Researcher: The target is the Neisseriaceae protein listed as rod shape-determining protein RodA, possibly just one domain of it. The binder is an 88-residue minibinder.

Target sequence: MQFQEHSQTGGWEVETDGEGRLKINGRVFESAVCLAGGACRPAAERTPQDLSPASFEALPAEGARPEVVIVGTGAKQQFLHPRLNAALAAHGIGIEYMSTAAACRTLMMLQSEGREVWAWLWPSEKAV

Starting binder: SLSEEKKERILELAREFVEELFELMGVKDEEEKEKLIERSARHFILIQDREASLGLFRIGFGRFNPGFSKYDELLEKAVDKLMEVANQ

A model of the two together, with the target as the first chain:
Amino acid sequence: MQFQEHSQTGGWEVETDGEGRLKINGRVFESAVCLAGGACRPAAERTPQDLSPASFEALPAEGARPEVVIVGTGAKQQFLHPRLNAALAAHGIGIEYMSTAAACRTLMMLQSEGREVWAWLWPSEKAV
Amino acid sequence: SLSEEKKERILELAREFVEELFELMGVKDEEEKEKLIERSARHFILIQDREASLGLFRIGFGRFNPGFSKYDELLEKAVDKLMEVANQ
Repeated sequence: MQFQEHSQTGGWEVETDGEGRLKINGRVFESAVCLAGGACRPAAERTPQDLSPASFEALPAEGARPEVVIVGTGAKQQFLHPRLNAALAAHGIGIEYMSTAAACRTLMMLQSEGREVWAWLWPSEKAV
Repeated sequence: SLSEEKKERILELAREFVEELFELMGVKDEEEKEKLIERSARHFILIQDREASLGLFRIGFGRFNPGFSKYDELLEKAVDKLMEVANQ
């Protein structure tokens, strides 16, 4: 099942609920999502470890390039393969990993400052 | 919600952190220093979460990271002190 939704002015409203699910602009998601270029899509990657340089090349070129990518890795922060960091750095893009709850708050803070931020968010208790 | 007294304390701690970081890194840009002090305090006041604040600090100060453990230690210490004030 695929959902696309354009962000309102000022970016995405994101949070985790009490069961670790994602709530994005009032809609609840039980599977991982990708927030990029004003679109909310199901993440193609099953786990955070499945992220690769190709994950960022497959998205539409429409909209601004991100300054930073935020990855919410679920209930706890996880670190990903160093080659992903290097690939994004070659394009001037930072990447930071954190628990999904922290990622939601970080994403909204950066968006409120007018920064272009992409996010991959995994629910805290579930795989796809 | 934070009292005005706590907000003032947080600003002073943010100043201490950024001044220590700039001294450690040899950065002398006073205008940039003041902007980062204000931004750091504002980010923490609005978010009040250890992990998210660390992420925001890493994003905001990343260009000053020399790859030394002292840098990471400084960021973590700063956020821990800020959390202590918020939780008093």

What is the site like?

Modeller: The target's Met109 and Leu110 sit in a helix, and Val68 and Met98 in strands, forming a nonpolar surface. Charged and polar target residues accompany them, including Glu96, Ser99, Arg105, Glu113 and Arg115. The binder meets this site with its second and third helices. All structures and binding effects here are computed, with no binder made or tested.

Researcher: Each variant is compared with the parent sequence, the best design so far. Take E51N. The binder's Glu51, in helix 3, touches the target's Met98, Ser99 and Ala102 and hydrogen-bonds to Ser99, including its backbone. What happens?

Modeller: The substitution is predicted to impair binding severely. No reliable pose emerges, but the shorter, neutral asparagine may be unable to reproduce those hydrogen bonds.

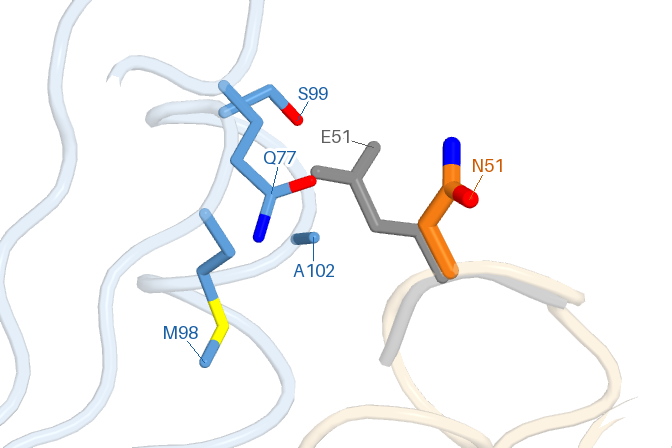
E51N overlaid on the parent's pose near Gln77, Met98, Ser99 and Ala102, with the old side chain gray, the new one orange and target residues blue. Here and below, any dashes link polar atoms that lie close in one sampled model; the text follows the consensus of the predictions, so the two can differ.

Researcher: And L56E? Leu56, also in helix 3, rests against the target's Thr106, Met109 and Leu110.

Modeller: Predicted binding is greatly impaired, and the binder's placement becomes uncertain. Burying a carboxylate against this largely nonpolar patch probably costs its water shell with little in return.

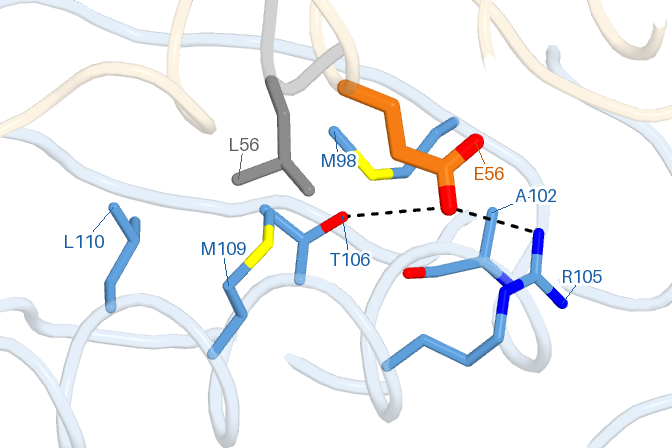
L56E beside the target's Met98, Ala102, Arg105, Thr106, Met109 and Leu110.

Researcher: What about G62R? Gly62, further along helix 3, has no consistent contact with the target.

Modeller: This is predicted to improve binding. Arg62 reaches the target's Gly94 and forms a salt bridge with Glu96, so a long, positive side chain seems to recruit an acidic surface that glycine cannot. The variant becomes the parent sequence.

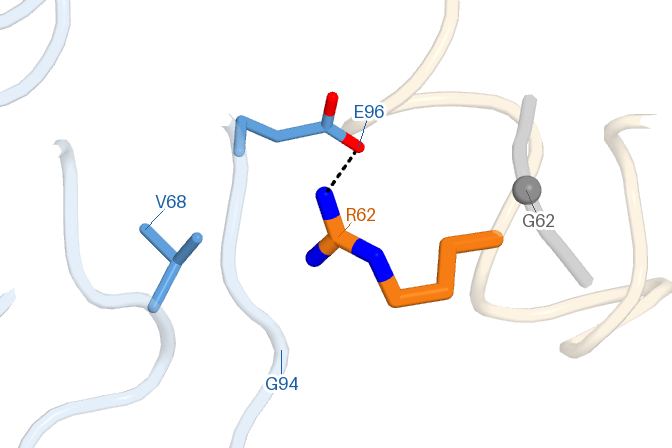
G62R with the target's Val68, Gly94 and Glu96.

Researcher: In G55A, the helix 3 residue being replaced only grazes the target's Met98. What does a methyl group do there?

Modeller: It improves predicted binding. Ala55 fits against the target's Glu96 and Met98, although the binder's Ala52 loses its packing against the target's Ala102. The methyl probably fills a small gap, and alanine also favors a helix more than glycine does. G55A is carried forward.

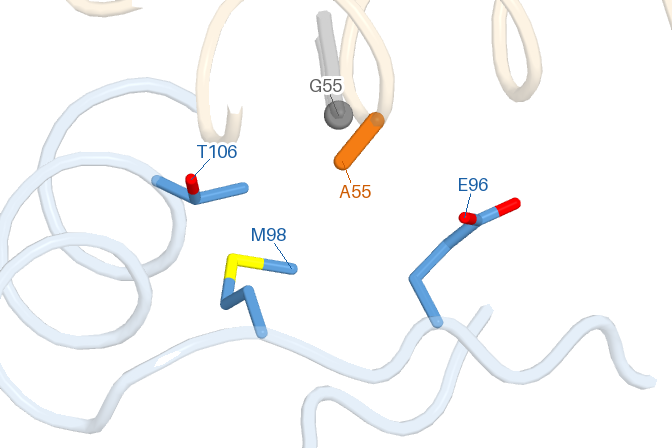
G55A among the target's Glu96, Met98 and Thr106.

Researcher: H43L+I47V changes helix 2. His43 touches the target's Met109 and Glu113, hydrogen-bonding to the latter, while Ile47 now touches Met109.

Modeller: Together they are predicted to improve binding, and both join the parent sequence. Leu43 and Val47 each contact Met109. The hydrogen bond goes, as do the binder's Arg42 salt bridge to Glu113 and its Asp49 contact with the target's Arg105, while its Arg39 comes to lie against Glu113. A more nonpolar setting may suit the methionine, but neither substitution can be credited alone.

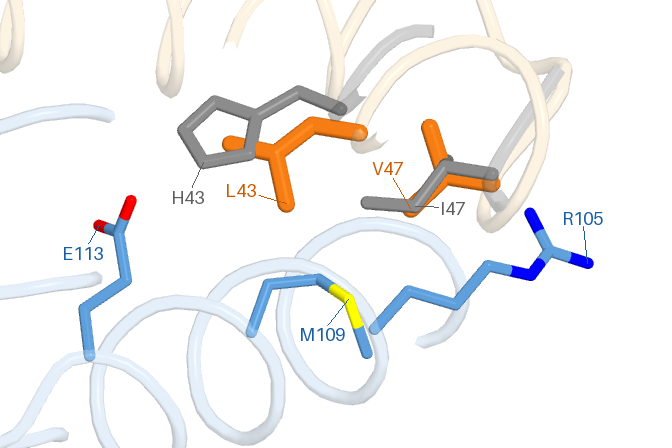
H43L+I47V near the target's Arg105, Met109 and Glu113.

Researcher: How about R39M+L56K? Arg39, in helix 2, lies against the target's Glu113 and forms a salt bridge with it, close to the like-charged Arg115. Leu56 still covers Thr106, Met109 and Leu110.

Modeller: The pair is predicted to impair binding sharply. Met39 still touches Glu113, but Lys56 leaves the nonpolar patch to pair with that glutamate, near Arg115. The pose shifts, separating the binder's Val47 from Met109 and breaking Glu51's hydrogen bonds to Ser99. Losing the leucine is a plausible cause, though either substitution could contribute.

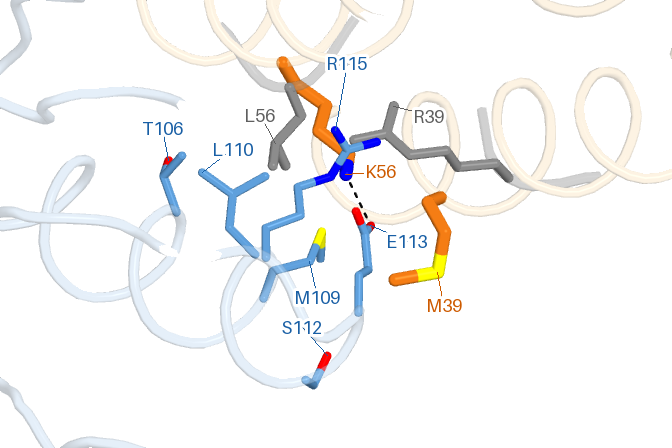
R39M+L56K with the target's Thr106, Met109, Leu110, Ser112, Glu113 and Arg115.

Researcher: R39A+A52F replaces the same Glu113-paired arginine, along with a helix 3 alanine that just brushes the target's Ala102 and Thr106.

Modeller: Here the prediction is heavily impaired binding, without a dependable pose. Alanine cannot form the salt bridge, and phenylalanine may crowd the target's helix, but the two effects cannot be separated.

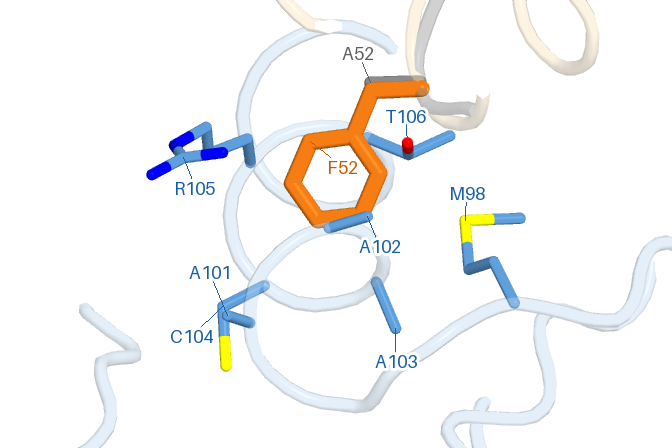
A52F overlaid on the parent's pose, with the target's Met98 and Ala101 through Thr106.

Researcher: Arg58, in helix 3, forms a salt bridge with the target's Glu96. How does R58Y fare?

Modeller: It is predicted to impair binding greatly. Tyr58 hardly reaches Glu96, suggesting that a neutral ring is a poor replacement for the charge pair.

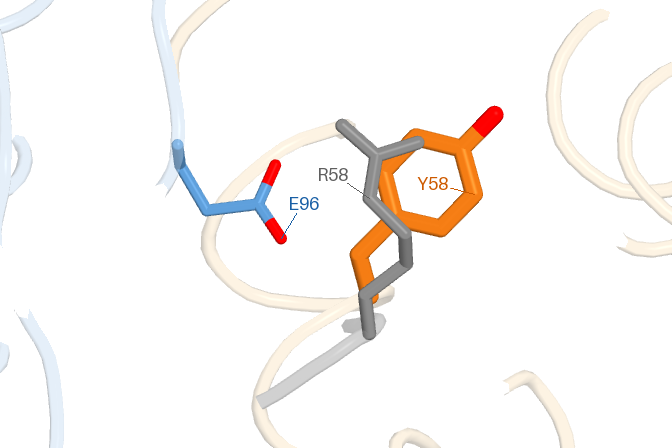
R58Y opposite the target's Glu96.

Researcher: R39K exchanges the arginine at the target's Glu113 for another positive residue. What follows?

Modeller: A large impairment of binding is predicted. Lys39 keeps the salt bridge and remains near Arg115, but no longer packs against Glu113, and the binder's Val47 loses Met109. Charge alone appears insufficient, and arginine's broad, flat end may help seat the helix.

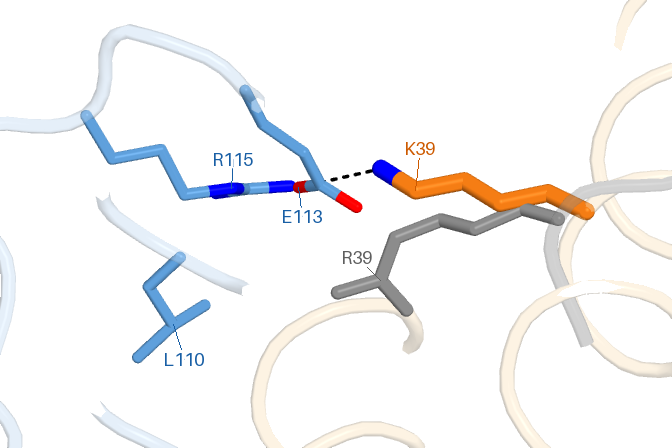
R39K near the target's Leu110, Glu113 and Arg115.

Researcher: Consider E51Y+L56E. Glu51 touches the target's Met98 and hydrogen-bonds to Ser99, and Leu56 lies on Thr106, Met109 and Leu110.

Modeller: This combination is expected to impair binding severely, and it yields no trustworthy pose. L56E was already damaging alone in the starting design, so this says little about tyrosine at position 51.

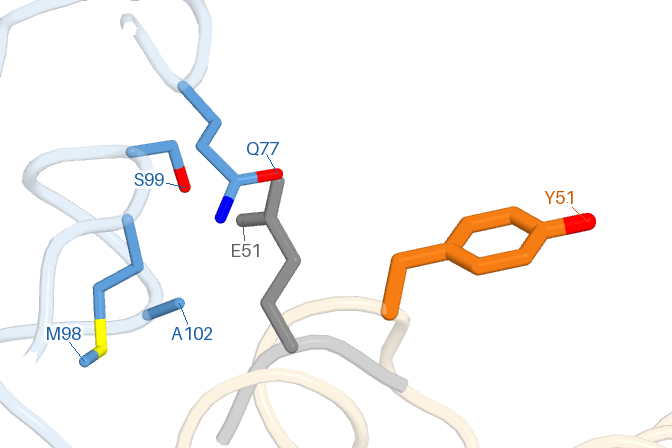
E51Y overlaid on the parent's pose, with the target's Gln77, Met98, Ser99 and Ala102.

Researcher: What of G60A? Gly60, in helix 3, makes no lasting contact with the target.

Modeller: Binding is predicted to be strongly impaired. Ala60 makes no lasting contact either, and the binder's Arg39 stops packing against the target's Glu113. The contacts don't explain so large an effect, though the methyl might disturb how the binder's own helices fit together.

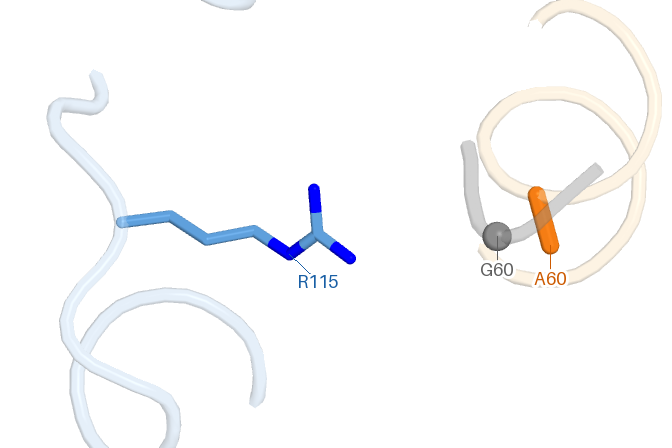
G60A with the target's Arg115.

Researcher: R39D reverses the charge of the residue paired with the target's Glu113 and close to Arg115.

Modeller: That is predicted to impair binding by a wide margin. Asp39 has no steady target contact, and Val47 loses Met109, although the binder's Arg42 picks up the salt bridge. Aspartate is probably too short, and its charge would repel Glu113.

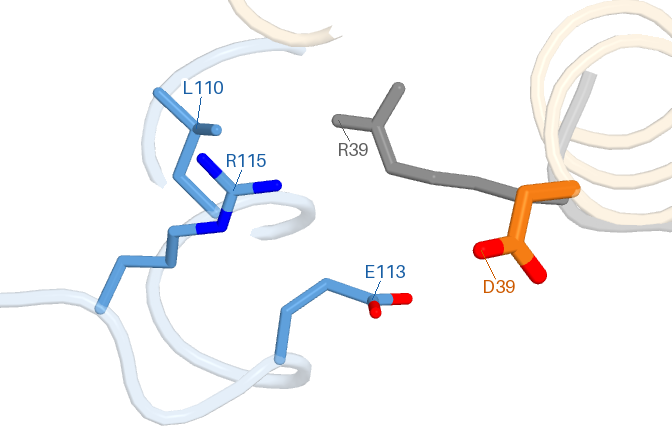
R39D with the target's Leu110, Glu113 and Arg115.

Researcher: In L43A+R58H, the leucine being replaced touches the target's Met109, and the arginine pairs with Glu96. What is the result?

Modeller: Predicted binding is much impaired. Ala43 still touches Met109, but His58 makes no stable contact. Elsewhere in the binder, Val47 loses Met109 and Glu51 loses Met98. The missing salt bridge fits the R58Y result, though the smaller side chain at 43 may share responsibility.

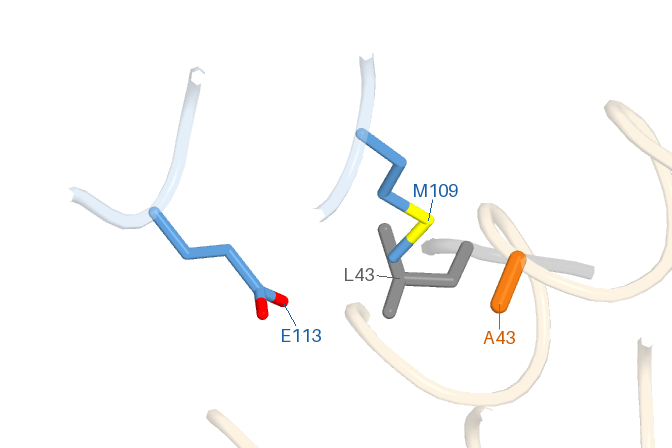
L43A beside the target's Met109 and Glu113.

Researcher: Ala55 sits against the target's Glu96 and Met98. What does A55D do?

Modeller: It is predicted to impair binding drastically, leaving the pose unresolved. Aspartate would presumably force a negative charge into a tight space beside Glu96.

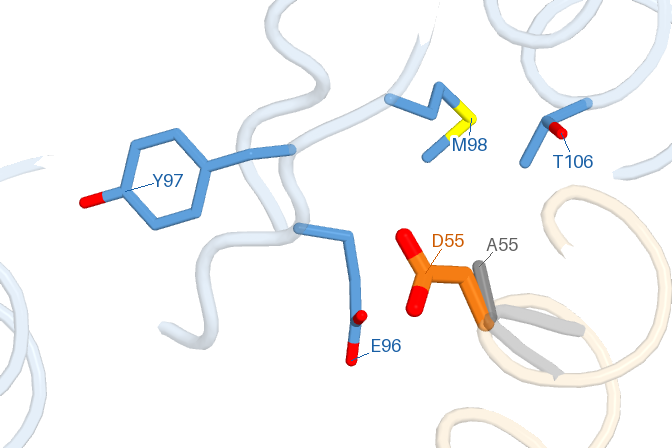
A55D overlaid on the parent's pose, with the target's Glu96, Tyr97, Met98 and Thr106.

Researcher: R39T puts a small, neutral residue in place of the arginine that meets the target's Glu113.

Modeller: The predictions show markedly impaired binding. Thr39 holds no contact with the target, probably for lack of reach. The binder's Arg42 again pairs with Glu113, apparently without making up the loss.

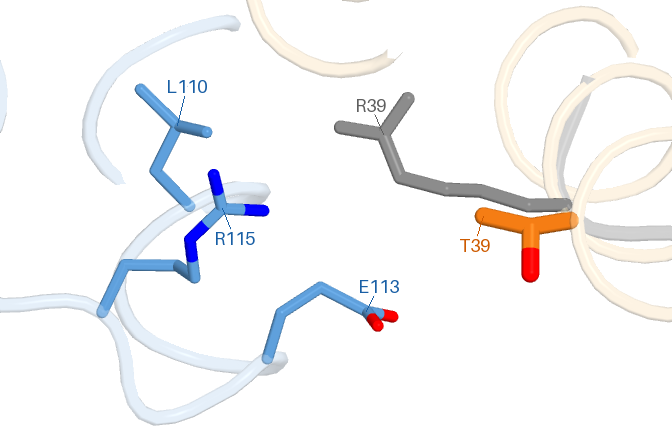
R39T alongside the target's Leu110, Glu113 and Arg115.

Researcher: And A55K, which gives a positive charge to the alanine position facing the target's Glu96 and Met98?

Modeller: Lysine is predicted to impair binding greatly. It touches Glu96 without forming a salt bridge and loses Met98, while the binder's Arg42 pairs with Glu113. Since both charges fare poorly here, the site probably prefers something small and nonpolar.

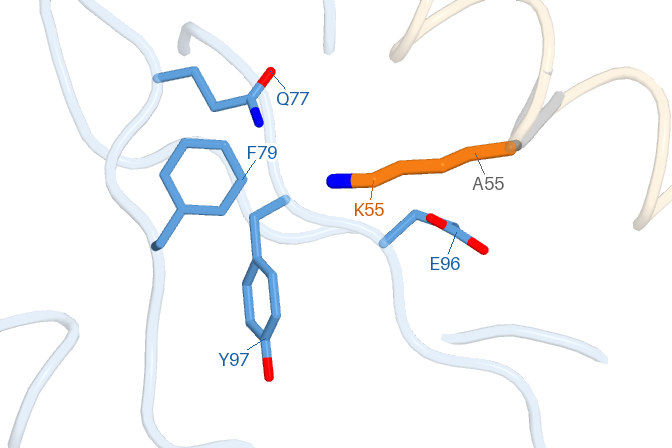
A55K with the old binder overlaid on the new pose, showing the target's Gln77, Phe79, Glu96 and Tyr97.

Researcher: Which design is best overall?

Modeller: The one carrying H43L+I47V+G55A+G62R: SLSEEKKERILELAREFVEELFELMGVKDEEEKEKLIERSARLFILVQDREASLALFRIGFRRFNPGFSKYDELLEKAVDKLMEVANQ

It is predicted to bind far better than the starting design, with a confidently modelled interface. In this complex, the binder's Arg62 pairs with the target's Glu67 instead of Glu96, so its exact partner is uncertain. The binder's loop residue Asp49 also forms a salt bridge with the target's Arg105.

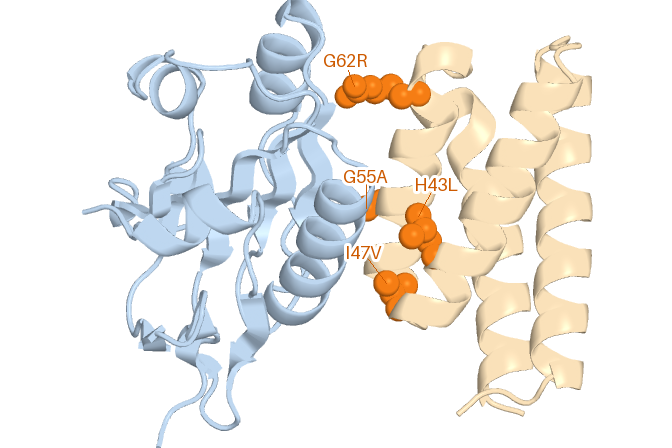
The whole final complex, with the target pale blue, the binder pale orange and side chains that differ from the start as orange spheres.

Researcher: So what does this target want from a binder?

Modeller: The predictions favor a nonpolar center with precisely placed polar contacts around it. The binder's Leu56 covers the target's Thr106, Met109 and Leu110, and Ala55 fits against Glu96 and Met98. Leu43 and Val47, favored as a pair, join Leu46 around Met109. Ile59 touches the target's Val68, Glu96 and Leu110, though neither it nor Leu46 was varied.

Around that center, they favor Glu51 for hydrogen bonds to the target's Ser99, and arginines facing its glutamates: Arg39 at Glu113, Arg58 at Glu96, and Arg62 near Glu67 or Glu96. They argue against charges at binder positions 55 and 56, asparagine at 51, neutral rings at 58, and replacing Arg39, even with lysine. They also favor keeping Gly60, although it makes no steady contact with the target.